The binder, a nanobody, covered the face of Chlamydiota thioredoxin that holds its redox-active WCGPC motif, together with the neighboring loops and the edge of a nearby helix. All structures and outcomes described here came from computation, not from measured affinities. Residues are numbered sequentially along each chain, not by an antibody scheme.

Target: MSEFIKEILEDDFDKETRQGTMLIDFFADWCGPCRQLTPILEEVAKEVKEVNFIKINIDAAQTVAARLEITSIPTLVLLKDGKEVDRVVGLIEADDLKTFLAKA

Starting binder: QVQLQESGGGLVQAGGSLRLSCAASGSTSSIVATDWDRQAPGKQRELVATILSDGRTKYADSVKGRFTISRDNAKNTVYLQMNSLKPEDTAVYYCNALAEENPYYASFYWGQGTQVTVSS

At the start, the binder's CDR3 formed backbone hydrogen bonds with target T71, I73 and L91, its CDR2 lay against target W30, and its framework met target Q62. Each trial was compared with the parent sequence, the best design up to that point.

## Trial 1: D35N and Y104Q

The main finding for D35N and Y104Q was that they left predicted binding about the same, and neither was kept. In CDR1, N35 removed a negative charge near target D59 but only grazed that residue. In CDR3, Q104 retained the hydrogen bond to target L91, a backbone interaction that does not require tyrosine.

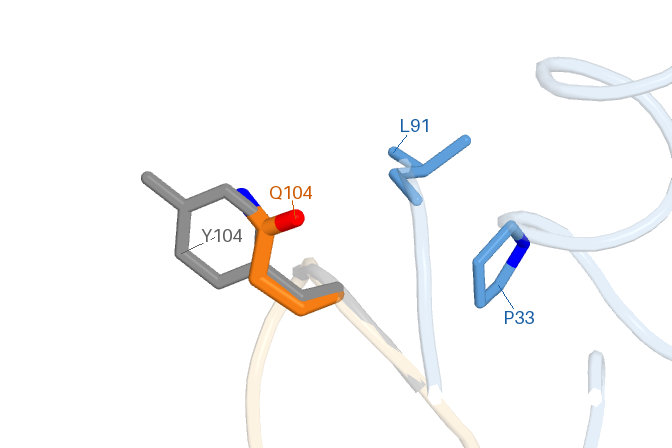
Y104Q beside target P33 and L91, with the old side chain gray, the new one orange and the target's residues blue. Dashes in these pictures mark polar contacts in a single prediction; the text counts only contacts that most of the models share.

## Trial 2: L52R

The predicted effect of L52R was neutral, so the parent sequence stood. Like leucine, the CDR2 arginine rested against target W30, presumably through its long aliphatic stem. Binder V32, S53 and D54 also reached W30, without evident benefit.

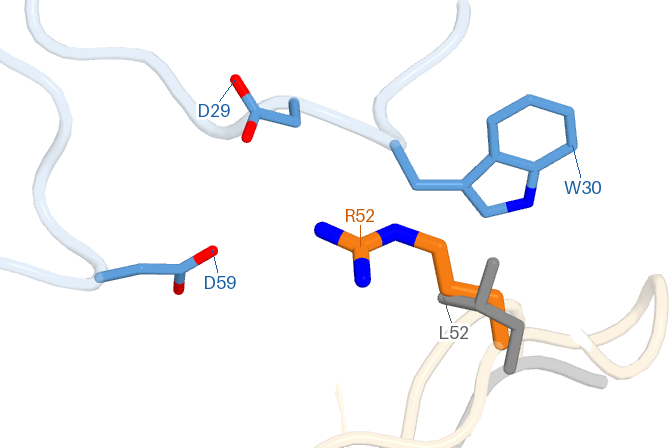
L52R with target D29, W30 and D59.

## Trial 3: L52I and F108Y

L52I and F108Y made the binder superior in predicted binding, and this variant became the parent sequence. I52 stayed against target W30. In CDR3, Y108 preserved the ring's contacts with target I58 and I73 and the backbone bond to T71, while adding a hydrogen bond to D59. That bond plausibly outweighed the loss of another, between binder E100 and target G32, although the two replacements were not separated.

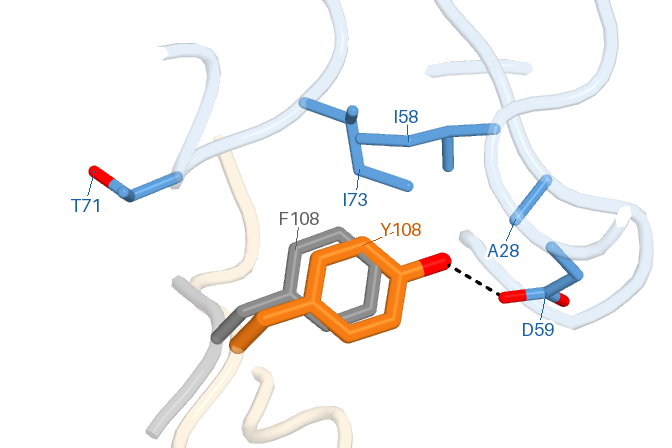
F108Y with target A28, I58, D59, T71 and I73.

## Trial 4: T34M

For T34M, the computed verdict was neutral, and threonine was retained. Neither side chain at this CDR1 position made lasting contact with the target.

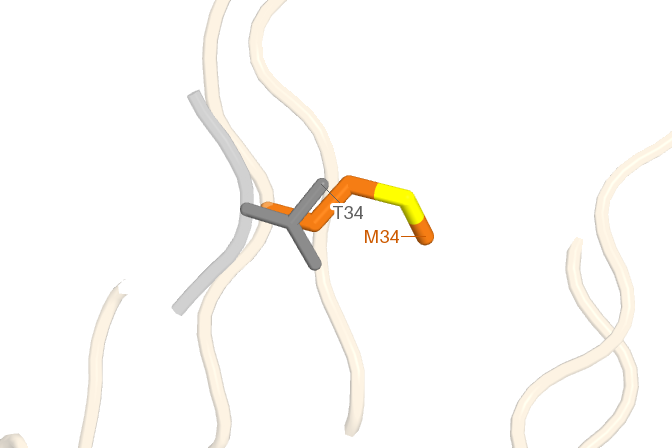
T34M, with no target residue near enough to be drawn.

## Trial 5: A106G

The modelled interaction was essentially unaffected by A106G, which was not adopted. Glycine maintained the CDR3 backbone bond to target I73, suggesting that the methyl group was dispensable here. Binder E100 traded its contact with target P33 for a hydrogen bond to G32.

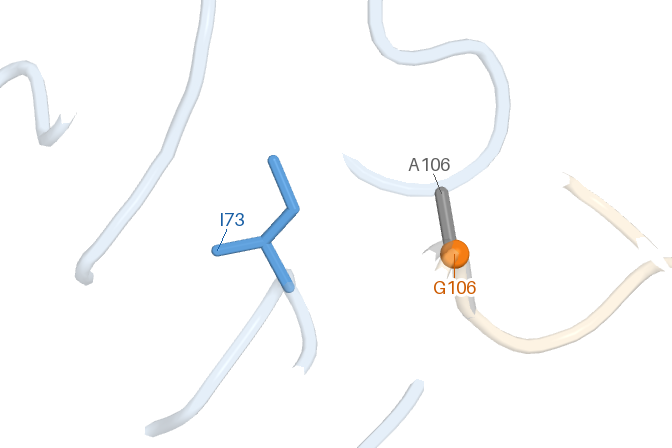
A106G with target I73.

## Trial 6: D35A and L98F

D35A and L98F weakened predicted binding and were discarded. A35 removed the like charge near target D59, and F98 in CDR3 added W30 to leucine's contacts with target C31 and I73. However, binder D37 lost a hydrogen bond to target Q62, and binder W110 left T71. The larger ring may have displaced its neighbors, though it was not tested alone.

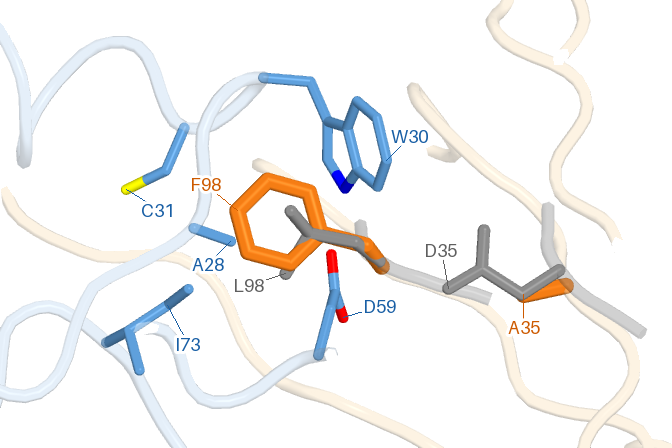
L98F and D35A with target A28, W30, C31, D59 and I73.

## Trial 7: Y108R

The main finding for Y108R was that it greatly weakened the predicted interaction, so tyrosine stayed. Arginine formed a salt bridge with target D59 and kept the backbone bond to T71, but lost contact with I58 and I73. Binder W110 also left T71. Charge pairing apparently could not substitute for an aromatic ring on this hydrophobic patch.

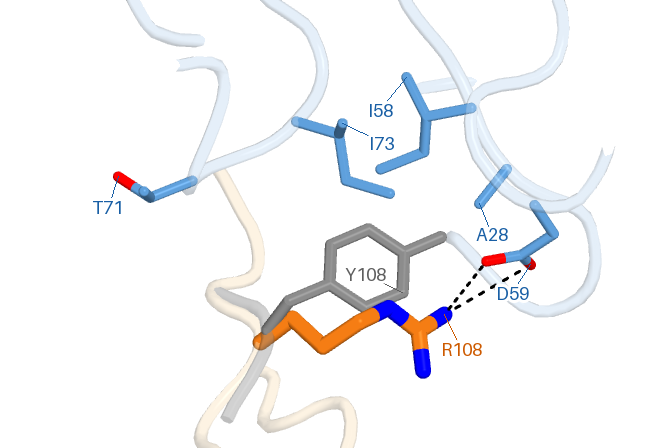
Y108R with target A28, I58, D59, T71 and I73.

## Trial 8: E100A, A106P and Y108R

The effect of E100A, A106P and Y108R was a large reduction in predicted binding, and they were dropped. The variant could not be placed reliably on the target, so its contacts were unknown. Y108R had already been damaging alone, and proline lacks the amide hydrogen that position 106 may need for pairing with target I73.

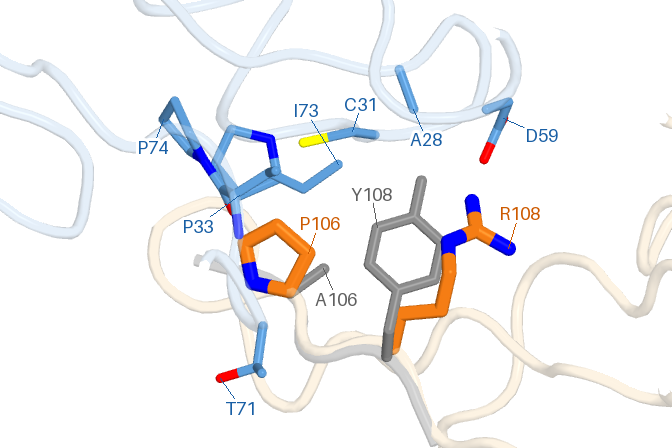
Y108R and A106P, laid onto the earlier design's pose, with target A28, C31, P33, D59, T71, I73 and P74.

## Trial 9: D54S, Y105F and Y108R

D54S, Y105F and Y108R made the binder far inferior in predicted binding, leaving the parent sequence in place. Position 54 in CDR2 remained off the target, and F105 in CDR3 matched tyrosine's contacts with target S72 and V89. R108 again gave up I58 and I73 for a salt bridge to D59, which probably accounted for the loss.

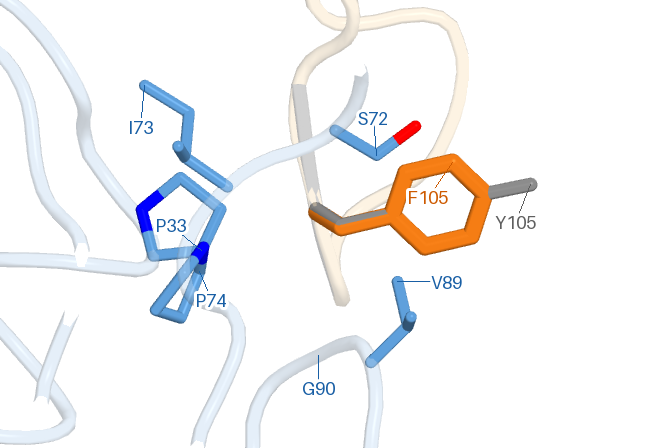
Y105F with target P33, S72, I73, P74, V89 and G90.

## Trial 10: E100R, A106S and Y108F

For E100R, A106S and Y108F, the computed verdict was a loss, and none was kept. R100 no longer touched target P33, while S106 preserved the backbone bond to I73. F108 still covered I58 and I73 but had no hydroxyl to offer D59. Either missing contact could have contributed.

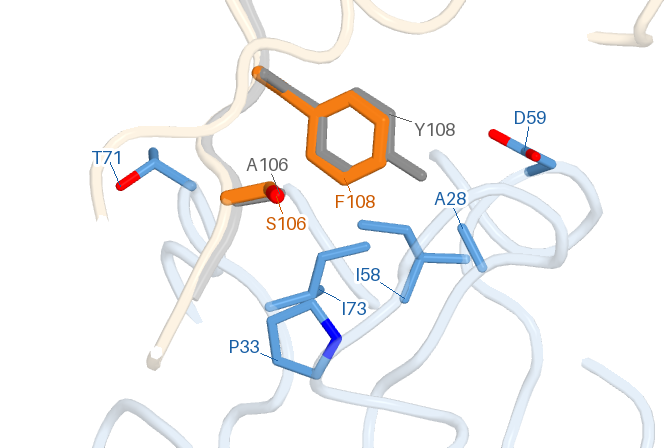
Y108F and A106S with target A28, P33, I58, D59, T71 and I73.

## Trial 11: I52L, Y105F and Y108R

The modelled interaction suffered severely with I52L, Y105F and Y108R, and the variant was set aside. L52 still met target W30, and F105 added G90 to its contacts with S72 and V89. With those positions still engaged, R108's departure from the two target isoleucines was again the likeliest cause.

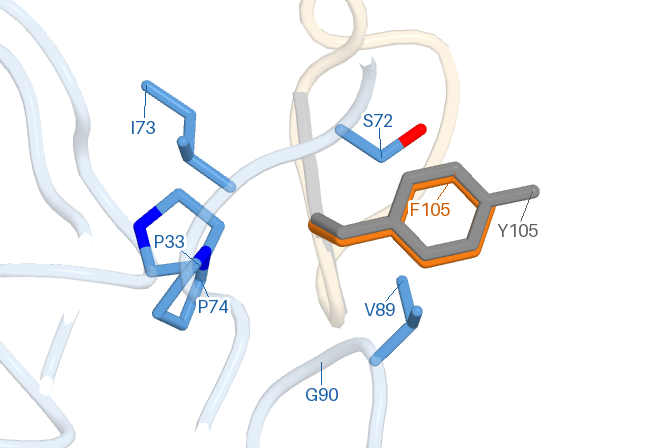
Y105F with target P33, S72, I73, P74, V89 and G90.

## Trial 12: I52S, A106F and Y108R

I52S, A106F and Y108R sharply weakened predicted binding and were not retained. No dependable binding arrangement emerged. Serine shortened a side chain that had lain against target W30, and phenylalanine added bulk beside I73, but their effects could not be distinguished from that of Y108R.

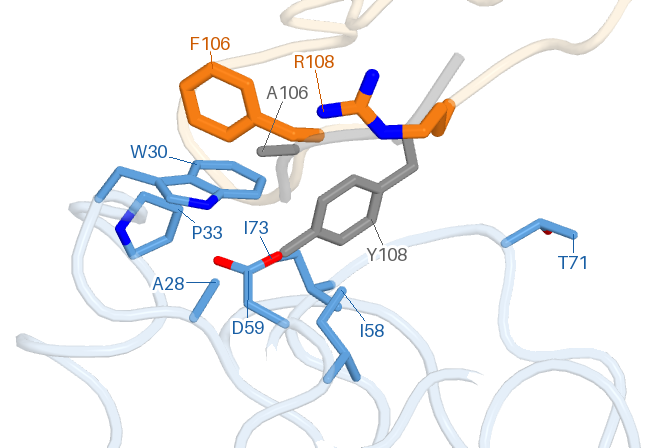
A106F and Y108R with target A28, W30, P33, I58, D59, T71 and I73.

## Trial 13: L98S, E100Q and Y105W

The main finding for L98S, E100Q and Y105W was a much weaker predicted interaction, so the parent sequence stood. S98 exchanged target C31 and I73 for W30, and binder D37 lost its bond to Q62. Q100 stayed on target P33, W105 spanned S72, V89 and G90, and binder V32, A106 and Y108 reached W30. These contacts did not readily explain so large a decline.

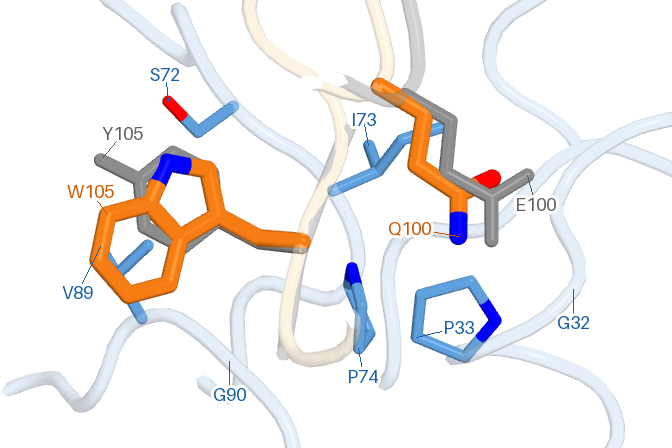
Y105W and E100Q with target G32, P33, S72, I73, P74, V89 and G90.

## Trial 14: A33L

The effect of A33L was a reduction in predicted binding, and alanine was kept. Both side chains at this CDR1 position touched target W30, and binder E100 regained its bond to G32. The contacts gave no clear cause, though leucine may have been too bulky beside the tryptophan.

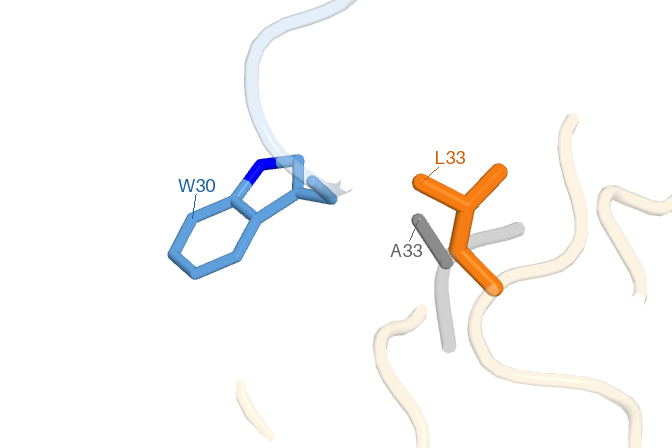
A33L with target W30.

## Trial 15: L98G, Y105F and Y108R

L98G, Y105F and Y108R made the binder inferior in predicted binding and were not adopted. G98 left target C31 and I73 and only brushed W30, while F105 kept S72 and V89. R108 paired with D59 and this time also reached W30 and I58, though not I73. The loss was milder than in the other Y108R variants, perhaps because glycine gave the arginine room to settle.

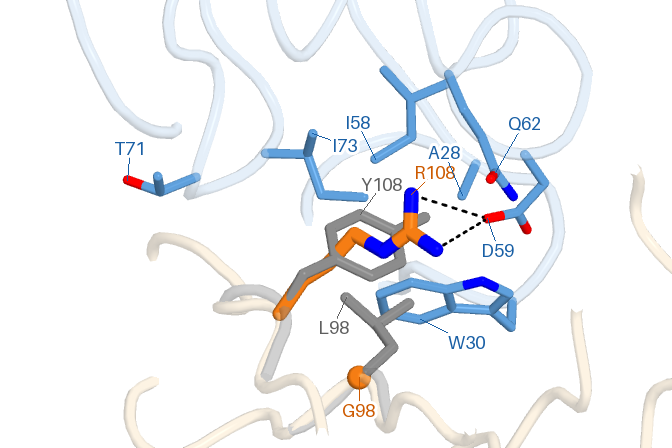
Y108R and L98G with target A28, W30, I58, D59, Q62, T71 and I73.

## Trial 16: D35Q, D54S and L98G

For D35Q, D54S and L98G, the computed verdict was a gain, and all three entered the parent sequence. Q35 removed the like charge near target D59, lightly touching it and W30, while S54 stayed off the target. G98 again gave up C31 and I73, and binder V32 and A106 moved against W30. Binder E100 traded target P33 for G32, and hydrogen bonds to Q62 and S72 were lost.

A closer fit around W30 and relief of repulsion may have acted together. Neither seemed sufficient alone, since similar changes had appeared in earlier variants without a gain.

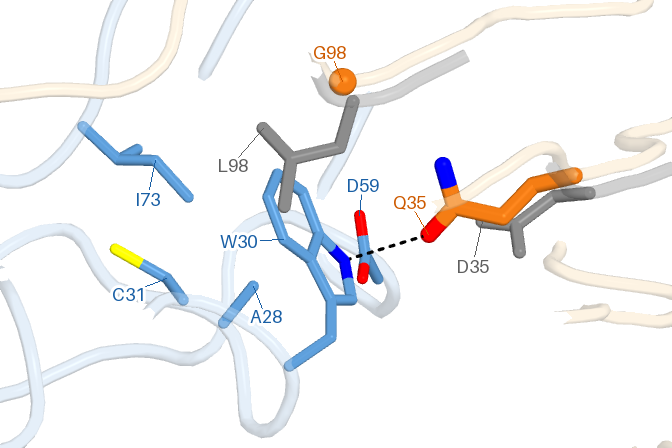
L98G and D35Q with target A28, W30, C31, D59 and I73.

## Trial 17: V32T and Q35M

The modelled interaction was essentially unaffected by V32T and Q35M, so the parent sequence remained. In CDR1, T32 met target W30 as the similarly shaped valine had. M35, also uncharged, made the same glancing contacts with W30 and D59 as glutamine.

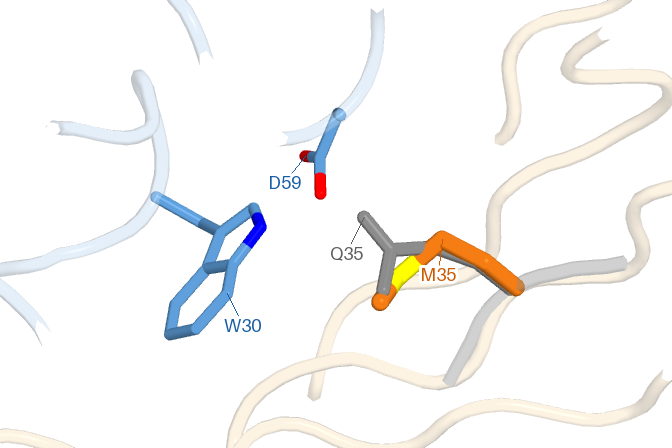
Q35M with target W30 and D59.

## Trial 18: T34M

T34M strengthened predicted binding and was carried forward. Methionine still made no lasting target contact, but hydrogen bonds formed from binder Q35 to target D59, D37 to Q62, and S107 to S72, while binder W110 lost one to Q62. The effect was presumably indirect. Because the same replacement was neutral in trial 4, it appeared to depend on the changes adopted in trial 16.

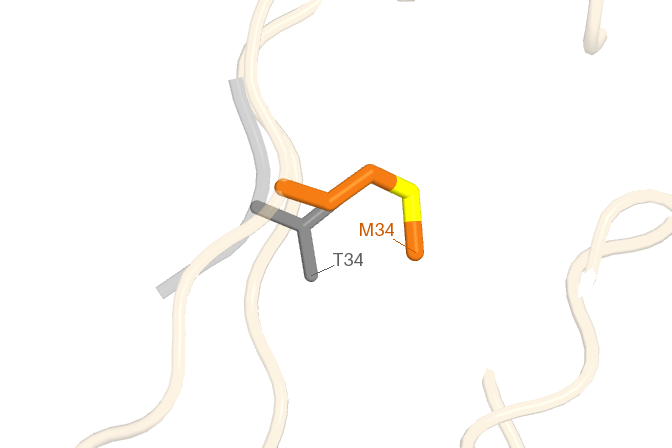
T34M, with no target residue close enough to be shown.

## What the predictions favored

The best design overall carried T34M, D35Q, L52I, D54S, L98G and F108Y. Its interface was modelled with confidence, and its predicted binding was far better than that of the starting binder.

Final binder: QVQLQESGGGLVQAGGSLRLSCAASGSTSSIVAMQWDRQAPGKQRELVATIISSGRTKYADSVKGRFTISRDNAKNTVYLQMNSLKPEDTAVYYCNAGAEENPYYASYYWGQGTQVTVSS

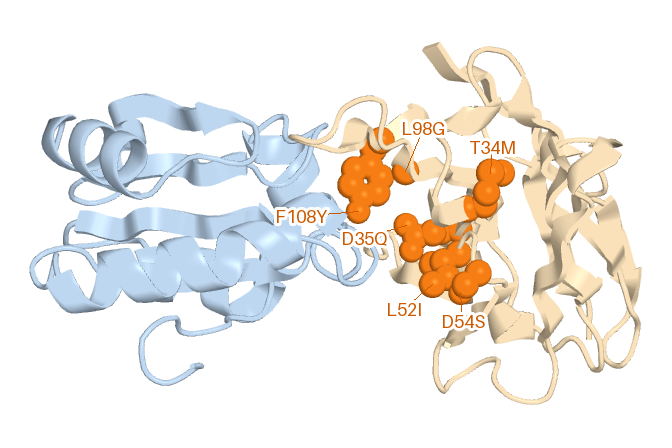
The whole final complex, with the target pale blue, the binder pale orange and side chains that differ from the start as orange spheres.

The predictions favored a CDR3 whose backbone paired with target T71, I73 and L91 through binder positions 108, 106 and 104. Tyrosine suited position 108, covering target W30, I58 and I73 while hydrogen bonding to D59. Position 105 supplied an aromatic ring against target S72 and V89, and E100 met G32 and P33.

Around target W30, the models favored compact side chains at binder positions 32, 33 and 106. Glycine at 98 was favored in combination with an uncharged residue at 35, and methionine at 34 helped only in that setting. Polar contacts completed the interface, from binder D37 to target Q62, K58 to D29, and S107 to S72.

The clearest replacements to avoid were arginine at 108, despite its salt bridge, and leucine at 33. Phenylalanine or serine at 98, and proline or phenylalanine at 106, appeared only in combinations predicted to bind worse, so they remained suspect without being individually implicated.